# Mutational analysis of an antibody Fv against a Streptomyces SseB family protein

The target was an SseB family protein from Streptomyces: MPLADEVAAVHEGQPNPAALIGEFRRTSVLVPLVNDSLMSAELDGIRWIYAFTDEDALSRFAAARGSEPGTEWQYVTAAGARLLDVLIPAMDGPTGVALDAGSEQGAVFPPVAGIVPDSAAVDISNAPHGGNE

The starting Fv, with its heavy (HC) and light (LC) chains each numbered sequentially, was: VH: QVQLVQSGAEVKKPGSSVKVSCKASGGTFLAYWIHWVRQAPGQGLEWIGRIDPSDGGTNYNQKFKGRATITADKSTSTAYMELSSLRSEDTAVYYCARAPDFSPLFLAYWGQGTLVTVSS VL: QIQLTQSPSSLSASVGDRVTITCSASSSVYYFYWYQQKPGKAPKAWIYYARFLRSGVPSRFSGSGSGTDYTLTISSLQPEDFATYYCQQYSSGSSTFGGGTKVEIK

Structure prediction before any mutation:
Amino acid sequence: MPLADEVAAVHEGQPNPAALIGEFRRTSVLVPLVNDSLMSAELDGIRWIYAFTDEDALSRFAAARGSEPGTEWQYVTAAGARLLDVLIPAMDGPTGVALDAGSEQGAVFPPVAGIVPDSAAVDISNAPHGGNE
Amino acid sequence: QVQLVQSGAEVKKPGSSVKVSCKASGGTFLAYWIHWVRQAPGQGLEWIGRIDPSDGGTNYNQKFKGRATITADKSTSTAYMELSSLRSEDTAVYYCARAPDFSPLFLAYWGQGTLVTVSS
Amino acid sequence: QIQLTQSPSSLSASVGDRVTITCSASSSVYYFYWYQQKPGKAPKAWIYYARFLRSGVPSRFSGSGSGTDYTLTISSLQPEDFATYYCQQYSSGSSTFGGGTKVEIK
């Protein structure tokens, strides 16, 4: 599981961000839907889309949130690259991905240069925008 | 909205134990990790450990191995940190902190702190 | 366990000064955070993922860095910025804090 190996490396103090991002981009993940909208959270004006490596990861997250056993979740399946390059630039504001949230084996992909396209990166948009017209 | 309210100050003798509580409100208690951090007078922050209330899973700073016990009571939305075999160097303010739901590692919200004084 | 070394441990500066605080990790980290603490108060989450400001943090604050070297900058120091600033990382099932940088008004 190449993505799982790179996630584990982060948690073991041996992060390789380029490899982690590359493996995520090549990996199909589950993105849950709530009333036909992507499941997400917001903190400080940044939206975080939840993505899961498999149904077991999604089920563990849902159970922690009080979901009944056997609840069926609607989700879409997408490559990480599609989330980062297509979905996130189409969102209304800065957006990142939280992979396998609630798990120590999870990872976060924030909306910054090198992870999302420059048009969606907050650390590029902030530099040109601050008083630069 | 998110609040963490801790139990009051305590004075303890060496060799005894202390149990500090942290009542969480705002959001779903089971979805968020609770961390414990302490600060001795005039010193920096020191991480003690954390609990995942959904399954009771814990991790501890190895410095506190065998002395610290972190628990959670789902019915009251309250986390506890118990420190045993107290010494004078355990005199500190003890904080609980809560992570946001998308990352269990970021200490986004903090309790007011509980002063524990260990003196003979 | 990864050690975080903050520099300087304290500094005095005048209102309006540009202040730079550094934090160096003993090995590369991915999750990096900053906290502000005023005397007698609990720490406040200040900057997360090295660069995102918490709501209510003034725009004169910025964070940068990756790998082992991280920086918190205050572009124009204000009297309310008098505080101690701590860096934090998480790895190997545990978290560590830097030793803190105390910022004093000159």

All structures and binding outcomes were computed predictions, and none was measured.

(1) HC Asp101Glu/Pro104Gly was predicted to render the binder less potent than the starting design. In CDR-H3, Glu101 kept the aspartate's hydrogen bond to target Tyr50 and salt bridge to Arg65. It packed against target Phe61 instead of Arg65 and added a backbone hydrogen bond with Gly102. HC Ala31 also lost contact with target Arg65, and HC Gly104 gave up the proline's marginal contact with target Ser103. These mixed changes offered no clear cause, and the starting design remained the current lead.

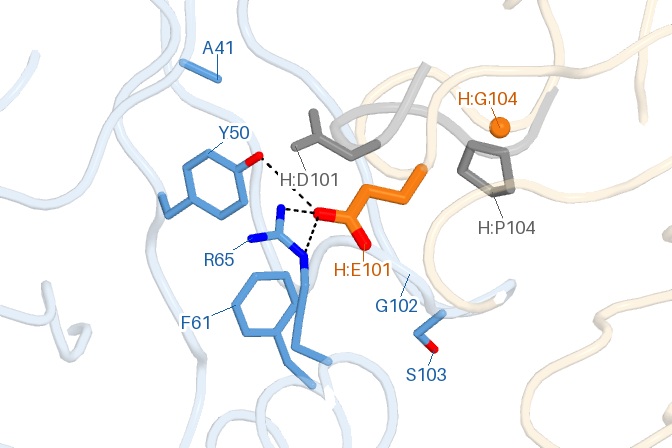
HC Asp101Glu/Pro104Gly near target Tyr50, Phe61 and Arg65, with old side chains gray, new ones orange and target residues blue. Each close-up shows one of several predicted models, with close polar atoms joined by dashes; only those that persist from model to model count as bonds in the text.

(2) The affinity of HC Asp52Asn/LC Ser92Asn was estimated to be higher than that of the current lead. In CDR-H2, Asp52 had only grazed target Gly102, whereas Asn52 hydrogen-bonded to its backbone, plausibly because an amide can donate a bond that a carboxylate cannot. In CDR-L3, Asn92 kept the backbone bond with target His11 and replaced a hydrogen bond to Glu12 with packing. HC Trp33, Arg50 and Asp101 gained contacts along target Gly102 to Glu104. Both mutations were carried forward, their separate effects unresolved.

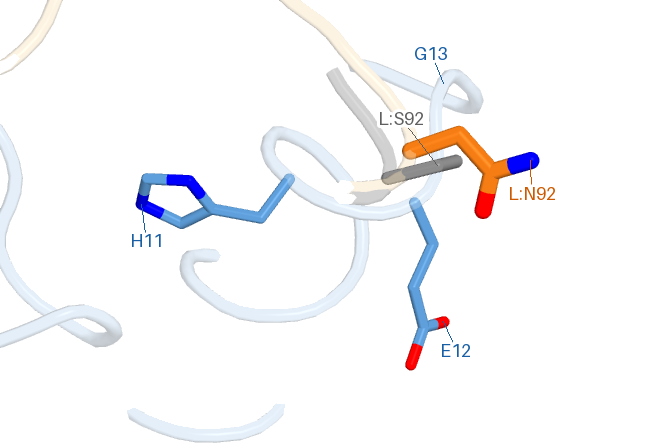
LC Ser92Asn beside target His11, Glu12 and Gly13.

(3) The binder with HC Trp33His/LC Tyr49Met was expected to bind less avidly than the current lead. Trp33 in CDR-H1 had rested against target Ser103 and Glu104, while the smaller histidine only brushed Gly102. In CDR-L2, Met49 retained contact with target Val108 but not Trp48. HC Phe102 and LC Tyr30 also lost some packing. Reduced aromatic surface at either site may have been responsible.

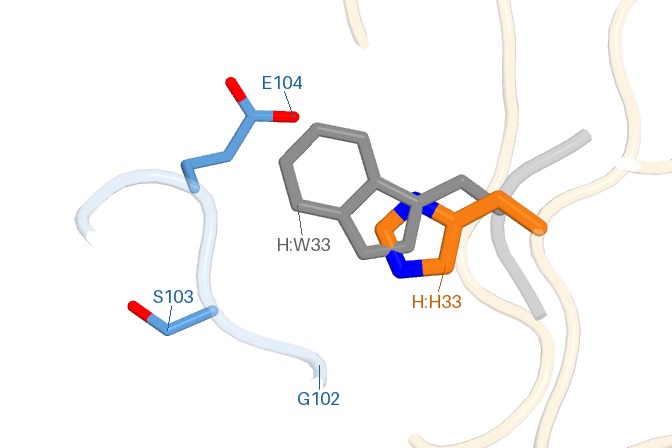
HC Trp33His beside target Gly102, Ser103 and Glu104.

(4) In the HC Asp101Ala/Phe102Tyr variant, predicted recognition of the target was far poorer than in the current lead. The complex could not be modelled reliably, so the new contacts were unknown. Alanine could not have supplied the aspartate's hydrogen bond to target Tyr50 or salt bridge to Arg65, a plausible cause. However, HC Phe102, which had lain against target Ala41, Leu43, Trp48 and Tyr50, changed at the same time.

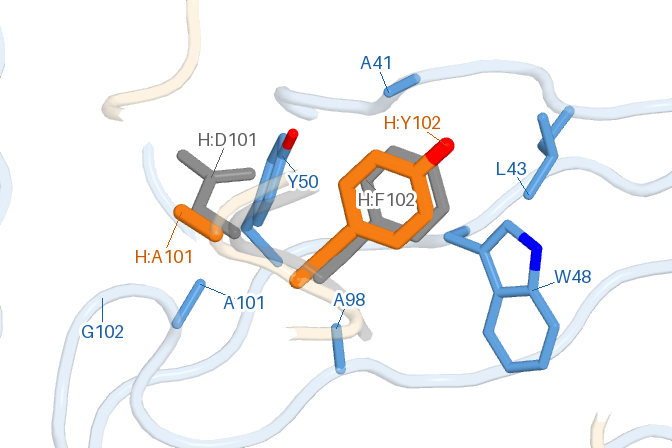
HC Asp101Ala/Phe102Tyr with target Leu43, Trp48, Tyr50 and Gly102.

(5) Modelling HC Thr28Met/HC Asp101Trp/LC Tyr48Asp suggested much poorer binding than that of the current lead and yielded no dependable binding geometry. HC Thr28 had made no stable contact. Tryptophan replaced the acid facing target Arg65 with a bulky neutral ring. The LC framework residue Tyr48 had engaged target Leu43 and Asp44, where an aspartate might have met charge repulsion. No single mutation could be blamed.

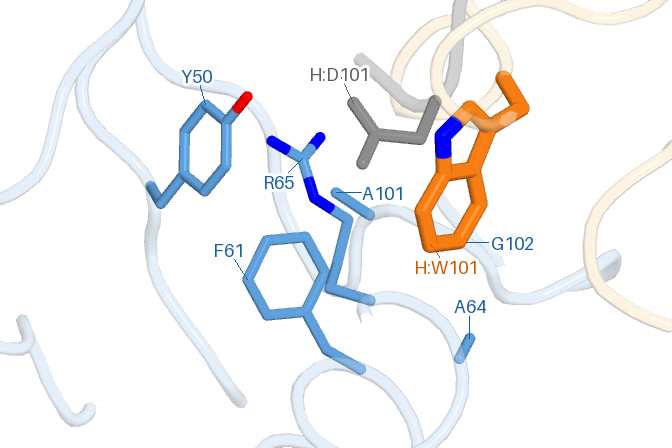
HC Asp101Trp with target Tyr50, Phe61 and Arg65.

(6) HC Phe102Tyr/LC Val29Ile was predicted to leave the binder about as potent as the current lead. HC Tyr102 covered the same target residues as phenylalanine (Ala41, Leu43, Trp48 and Tyr50), and LC Ile29, like valine, scarcely reached target Pro15. The hydroxyl appeared to be tolerated, pointing to HC Asp101Ala as the likelier liability in variant 4. Neither mutation was retained.

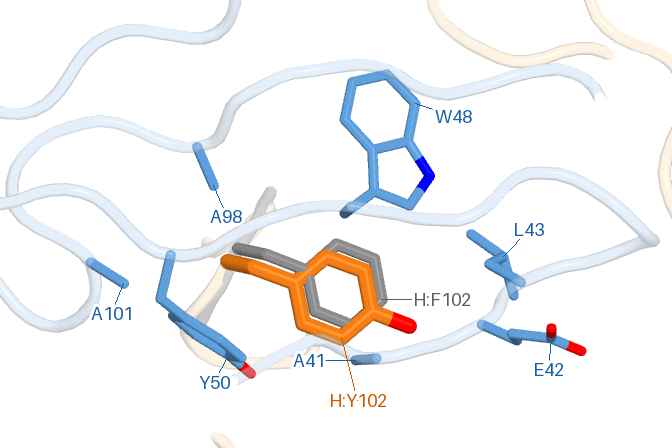
HC Phe102Tyr among target Ala41, Leu43, Trp48 and Tyr50.

(7) The estimated affinity of HC Leu30Lys/LC Tyr30Phe was lower than that of the current lead. HC Leu30 had contacted target Ala64, whereas lysine lay against Arg65, possibly bringing like charges too close; HC Ala31 picked up the Ala64 contact. In CDR-L1, Phe30 lost the hydrogen bond to the target Val108 backbone but added Pro15 to its packing with Val10, Pro17 and Leu20. The two effects were not separated, and the variant was dropped.

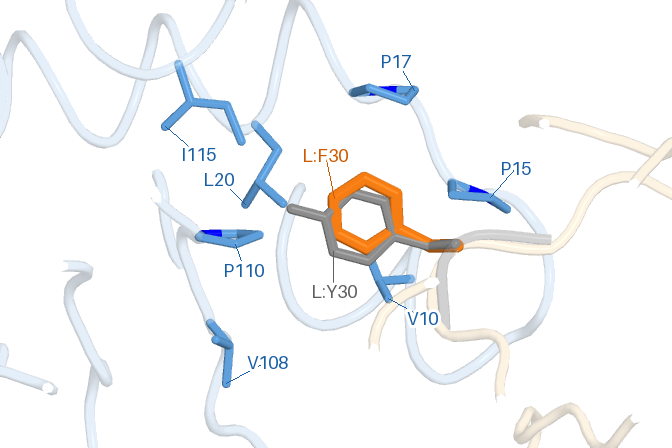
LC Tyr30Phe with target Val10, Pro15, Pro17, Leu20 and Val108.

(8) The binder with HC Leu30Ile/LC Arg54Gln was expected to bind far less avidly than the current lead, and its placement on the target was uncertain. Arg54 in CDR-L2 had formed a salt bridge with target Asp44, which neutral glutamine could not reproduce. That seemed a likelier cause than the conservative HC change beside target Ala64, although neither was tested alone.

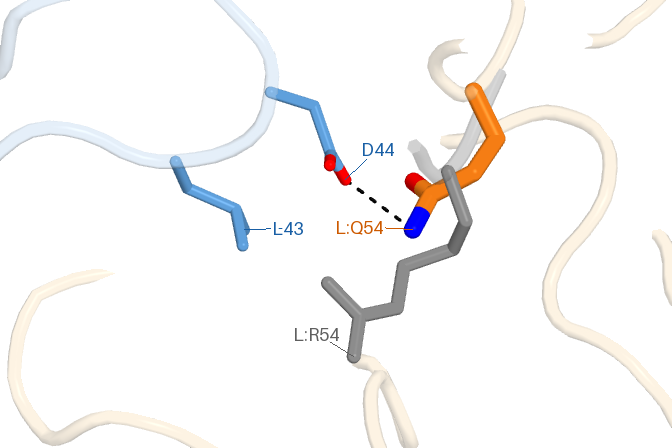
LC Arg54Gln beside target Leu43 and Asp44.

(9) In the HC Phe106Met/LC Arg54Asn variant, modelled recognition was much poorer than in the current lead. Met106 in CDR-H3 preserved contact with target Leu43. LC Asn54 still touched target Asp44, but without the salt bridge, again suggesting that charge mattered there. Some packing was gained elsewhere, while HC Asn52 lost its bond to target Gly102 and LC Tyr48 its packing against target Leu43.

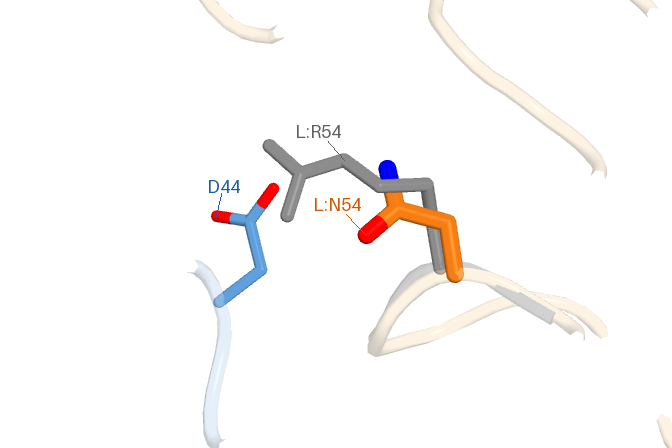
LC Arg54Asn beside target Asp44, with the old binder superimposed on the new pose.

(10) Modelling HC Tyr32Arg/Asp101Glu/Pro104Gly suggested better binding than that of the current lead. Glu101 kept the polar links to target Tyr50 and Arg65 and lost the backbone bond with Gly102, while its longer side chain packed against Phe61 and Arg65. HC positions 32 and 104 made no stable contact before or after. Some HC packing was lost elsewhere, but LC Tyr48 gained a hydrogen bond to target Asp44 and LC Tyr49 reached target Pro110. The contrast with variant 1 implied a role for HC Arg32 or the mutations from variant 2, which the contacts did not resolve. All three mutations were carried forward.

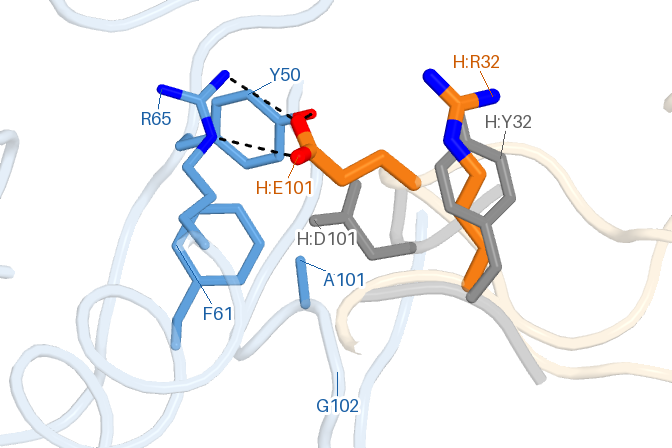
HC Tyr32Arg/Asp101Glu with target Tyr50, Phe61 and Arg65.

(11) HC Ala108Leu was predicted to render the binder more potent than the current lead. Alanine at this CDR-H3 position had made no lasting contact, whereas leucine reached target Leu43. HC Glu101 also gained packing against target Tyr50. The gain belonged to this mutation alone and probably reflected added hydrophobic contact, and the variant became the current lead.

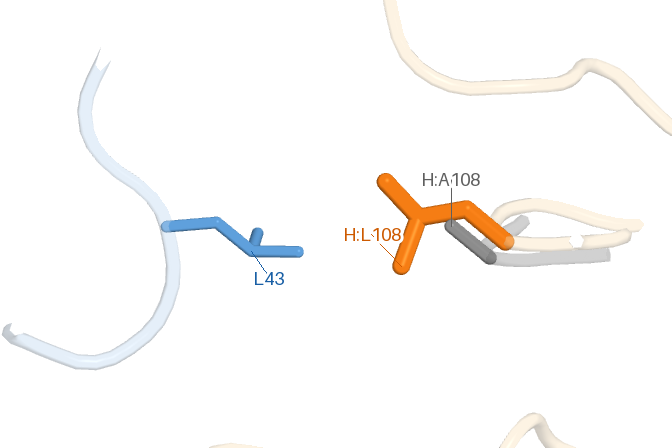
HC Ala108Leu beside target Leu43.

(12) The affinity of LC Ser28Ala/Arg54Met was estimated to be far below that of the current lead, and no reliable complex emerged. Ser28 had rested on target Pro15, and LC Arg54 had paired with target Asp44. Methionine offered a long side chain without charge, so the result fitted a need for that salt bridge, although an effect of Ser28Ala was not excluded.

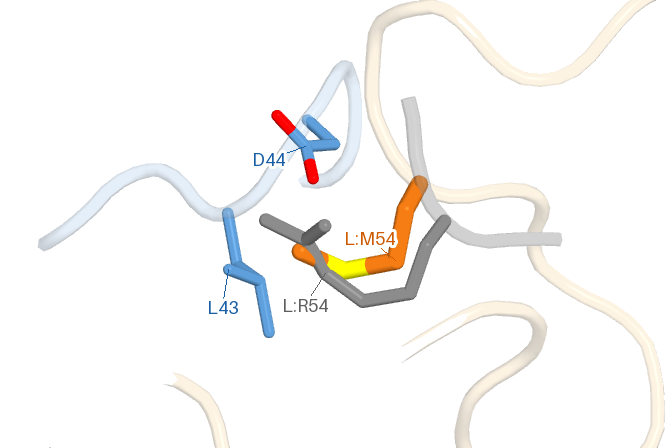
LC Arg54Met beside target Leu43 and Asp44.

(13) The binder with LC Tyr30Phe/Ser95Gly was expected to bind more avidly than the current lead. Phe30 again gave up the bond to target Val108 and settled against Val10, Pro15, Pro17 and Leu20, a nonpolar patch that plausibly suited it. Position 95 in CDR-L3 made no stable contact with either residue, though nearby LC Asn92 gained a hydrogen bond to the target Glu12 backbone. Both mutations were retained. Neither could be credited separately, but the result cast suspicion on HC Leu30Lys in variant 7.

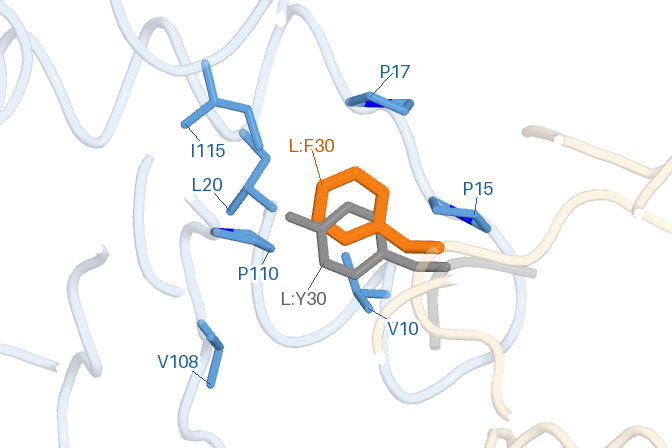
LC Tyr30Phe among target Val10, Pro15, Pro17, Leu20 and Val108.

(14) In the HC Thr28Asn/HC Glu101Asp/LC Asn92Ser variant, predicted recognition was far poorer than in the current lead. HC Asp101 kept its hydrogen bond and salt bridge but no longer packed against target Tyr50, Phe61 or Arg65. LC Ser92 likewise kept its hydrogen bonds and lost packing with target Glu12. HC Asn28 traded packing against target Arg65 for a bond to its backbone, and HC Ala31 left target Ala64. Polar contacts apparently did not compensate for the combined loss of packing.

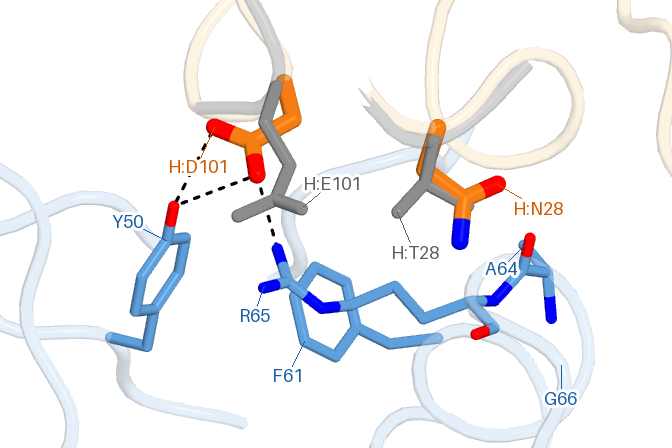
HC Thr28Asn/Glu101Asp with target Tyr50, Phe61, Ala64 and Arg65.

(15) Modelling HC Leu108Ile suggested poorer binding than that of the current lead. Both isomers touched target Leu43, so the contacts did not explain the difference. Branching closer to the backbone may have made isoleucine a worse fit, and leucine was kept.

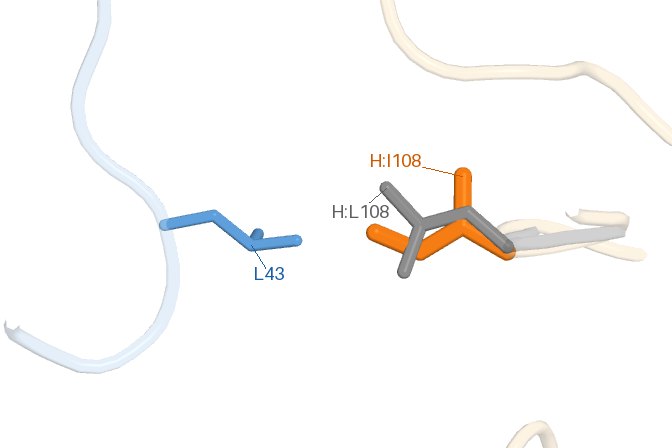
HC Leu108Ile beside target Leu43.

(16) LC Tyr48Phe/Phe52Val was predicted to render the binder less potent than the current lead. Without the hydroxyl, Phe48 lost the hydrogen bonds to target Asp44 and the Leu43 backbone, retaining only a glancing contact with Asp44. In CDR-L2, Phe52 had spanned target Ile46, Trp48, Pro110, Pro111, Val112 and Val122, of which valine reached only Val122. Either loss could have accounted for the decline.

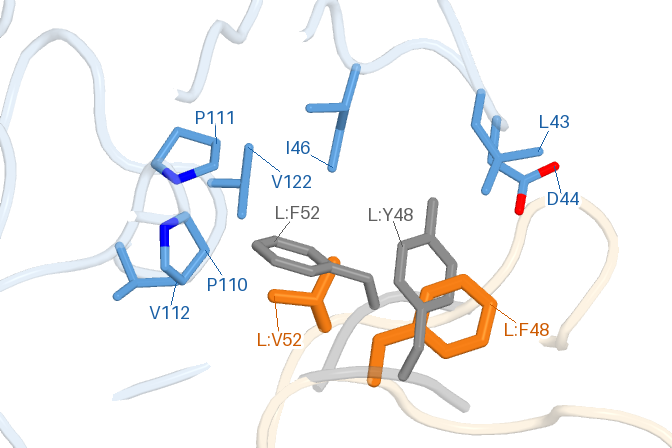
LC Tyr48Phe/Phe52Val with target Leu43, Asp44, Ile46, Pro110 and Val122.

(17) The estimated affinity of LC Tyr48Arg was much lower than that of the current lead. Arginine formed a salt bridge with target Asp44, hydrogen-bonded to the Leu43 and Asp44 backbone and touched Ile46, but lacked the tyrosine's packing against Leu43. Despite some new packing elsewhere, HC Thr28 and Glu101 lost packing with target Arg65 and Tyr50, respectively, and HC Asn59 lost its bond to target Glu104. The new charge pair apparently could not offset losing the ring and disturbing distant contacts.

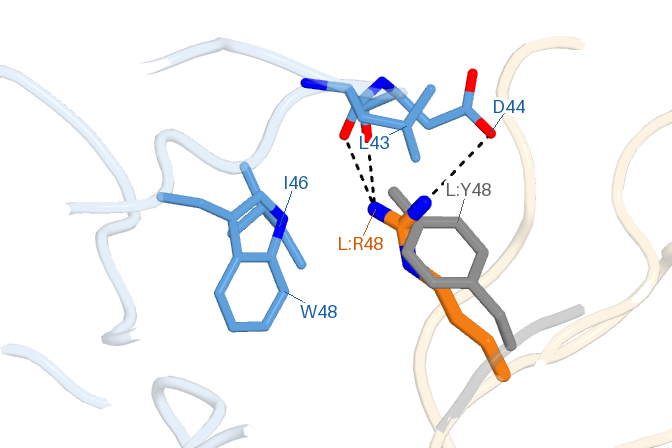
LC Tyr48Arg with target Leu43, Asp44, Ile46 and Trp48.

Variant 13 was the best design overall, with a confidently modelled interface and far better predicted binding than the starting Fv. It carried HC Tyr32Arg/Asp52Asn/Asp101Glu/Pro104Gly/Ala108Leu and LC Tyr30Phe/Ser92Asn/Ser95Gly.

Its sequence was: VH: QVQLVQSGAEVKKPGSSVKVSCKASGGTFLARWIHWVRQAPGQGLEWIGRINPSDGGTNYNQKFKGRATITADKSTSTAYMELSSLRSEDTAVYYCARAPEFSGLFLLYWGQGTLVTVSS VL: QIQLTQSPSSLSASVGDRVTITCSASSSVFYFYWYQQKPGKAPKAWIYYARFLRSGVPSRFSGSGSGTDYTLTISSLQPEDFATYYCQQYSNGSGTFGGGTKVEIK

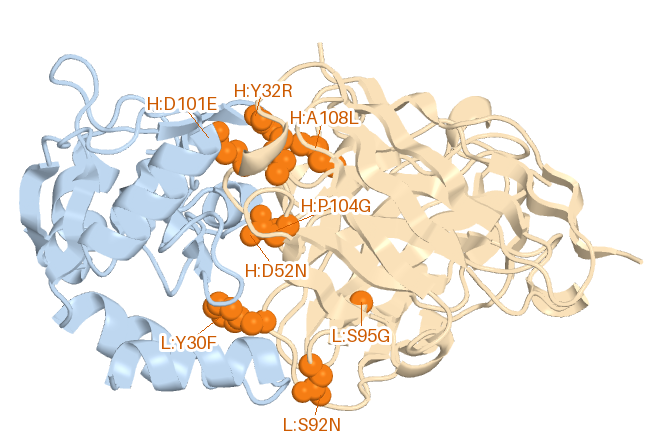
The final complex, with the target pale blue, the binder pale orange and side chains that differ from the start as orange spheres.

Overall, the predictions favored close hydrophobic packing combined with charge pairs to target Arg65 and Asp44. On the HC, this meant an acid at position 101 facing target Tyr50 and Arg65, preferably glutamate in the final background. An aromatic ring at HC 102 and leucine at HC 108 covered target Leu43, while HC Asn52 and Trp33 engaged the target loop from Gly102 to Glu104.

On the LC, the predictions favored Arg54 and Tyr48 at target Asp44, aromatic rings at positions 30, 49 and 52 against nonpolar patches, and Asn92 beside target His11 and Glu12. LC Tyr31, against target Val10 and Val108, and LC Arg51, paired with target Asp123, also formed part of the interface but were never varied.

The clearest changes to avoid were removing the charge at HC 101 or LC 54 and introducing one at LC 48, each of which always accompanied a large predicted loss. Shrinking the interface aromatics or placing lysine near target Arg65 also appeared unfavorable. Only the mutations at HC 108 and LC Tyr48Arg were tested alone, so the other preferences remained inferences from combined mutations.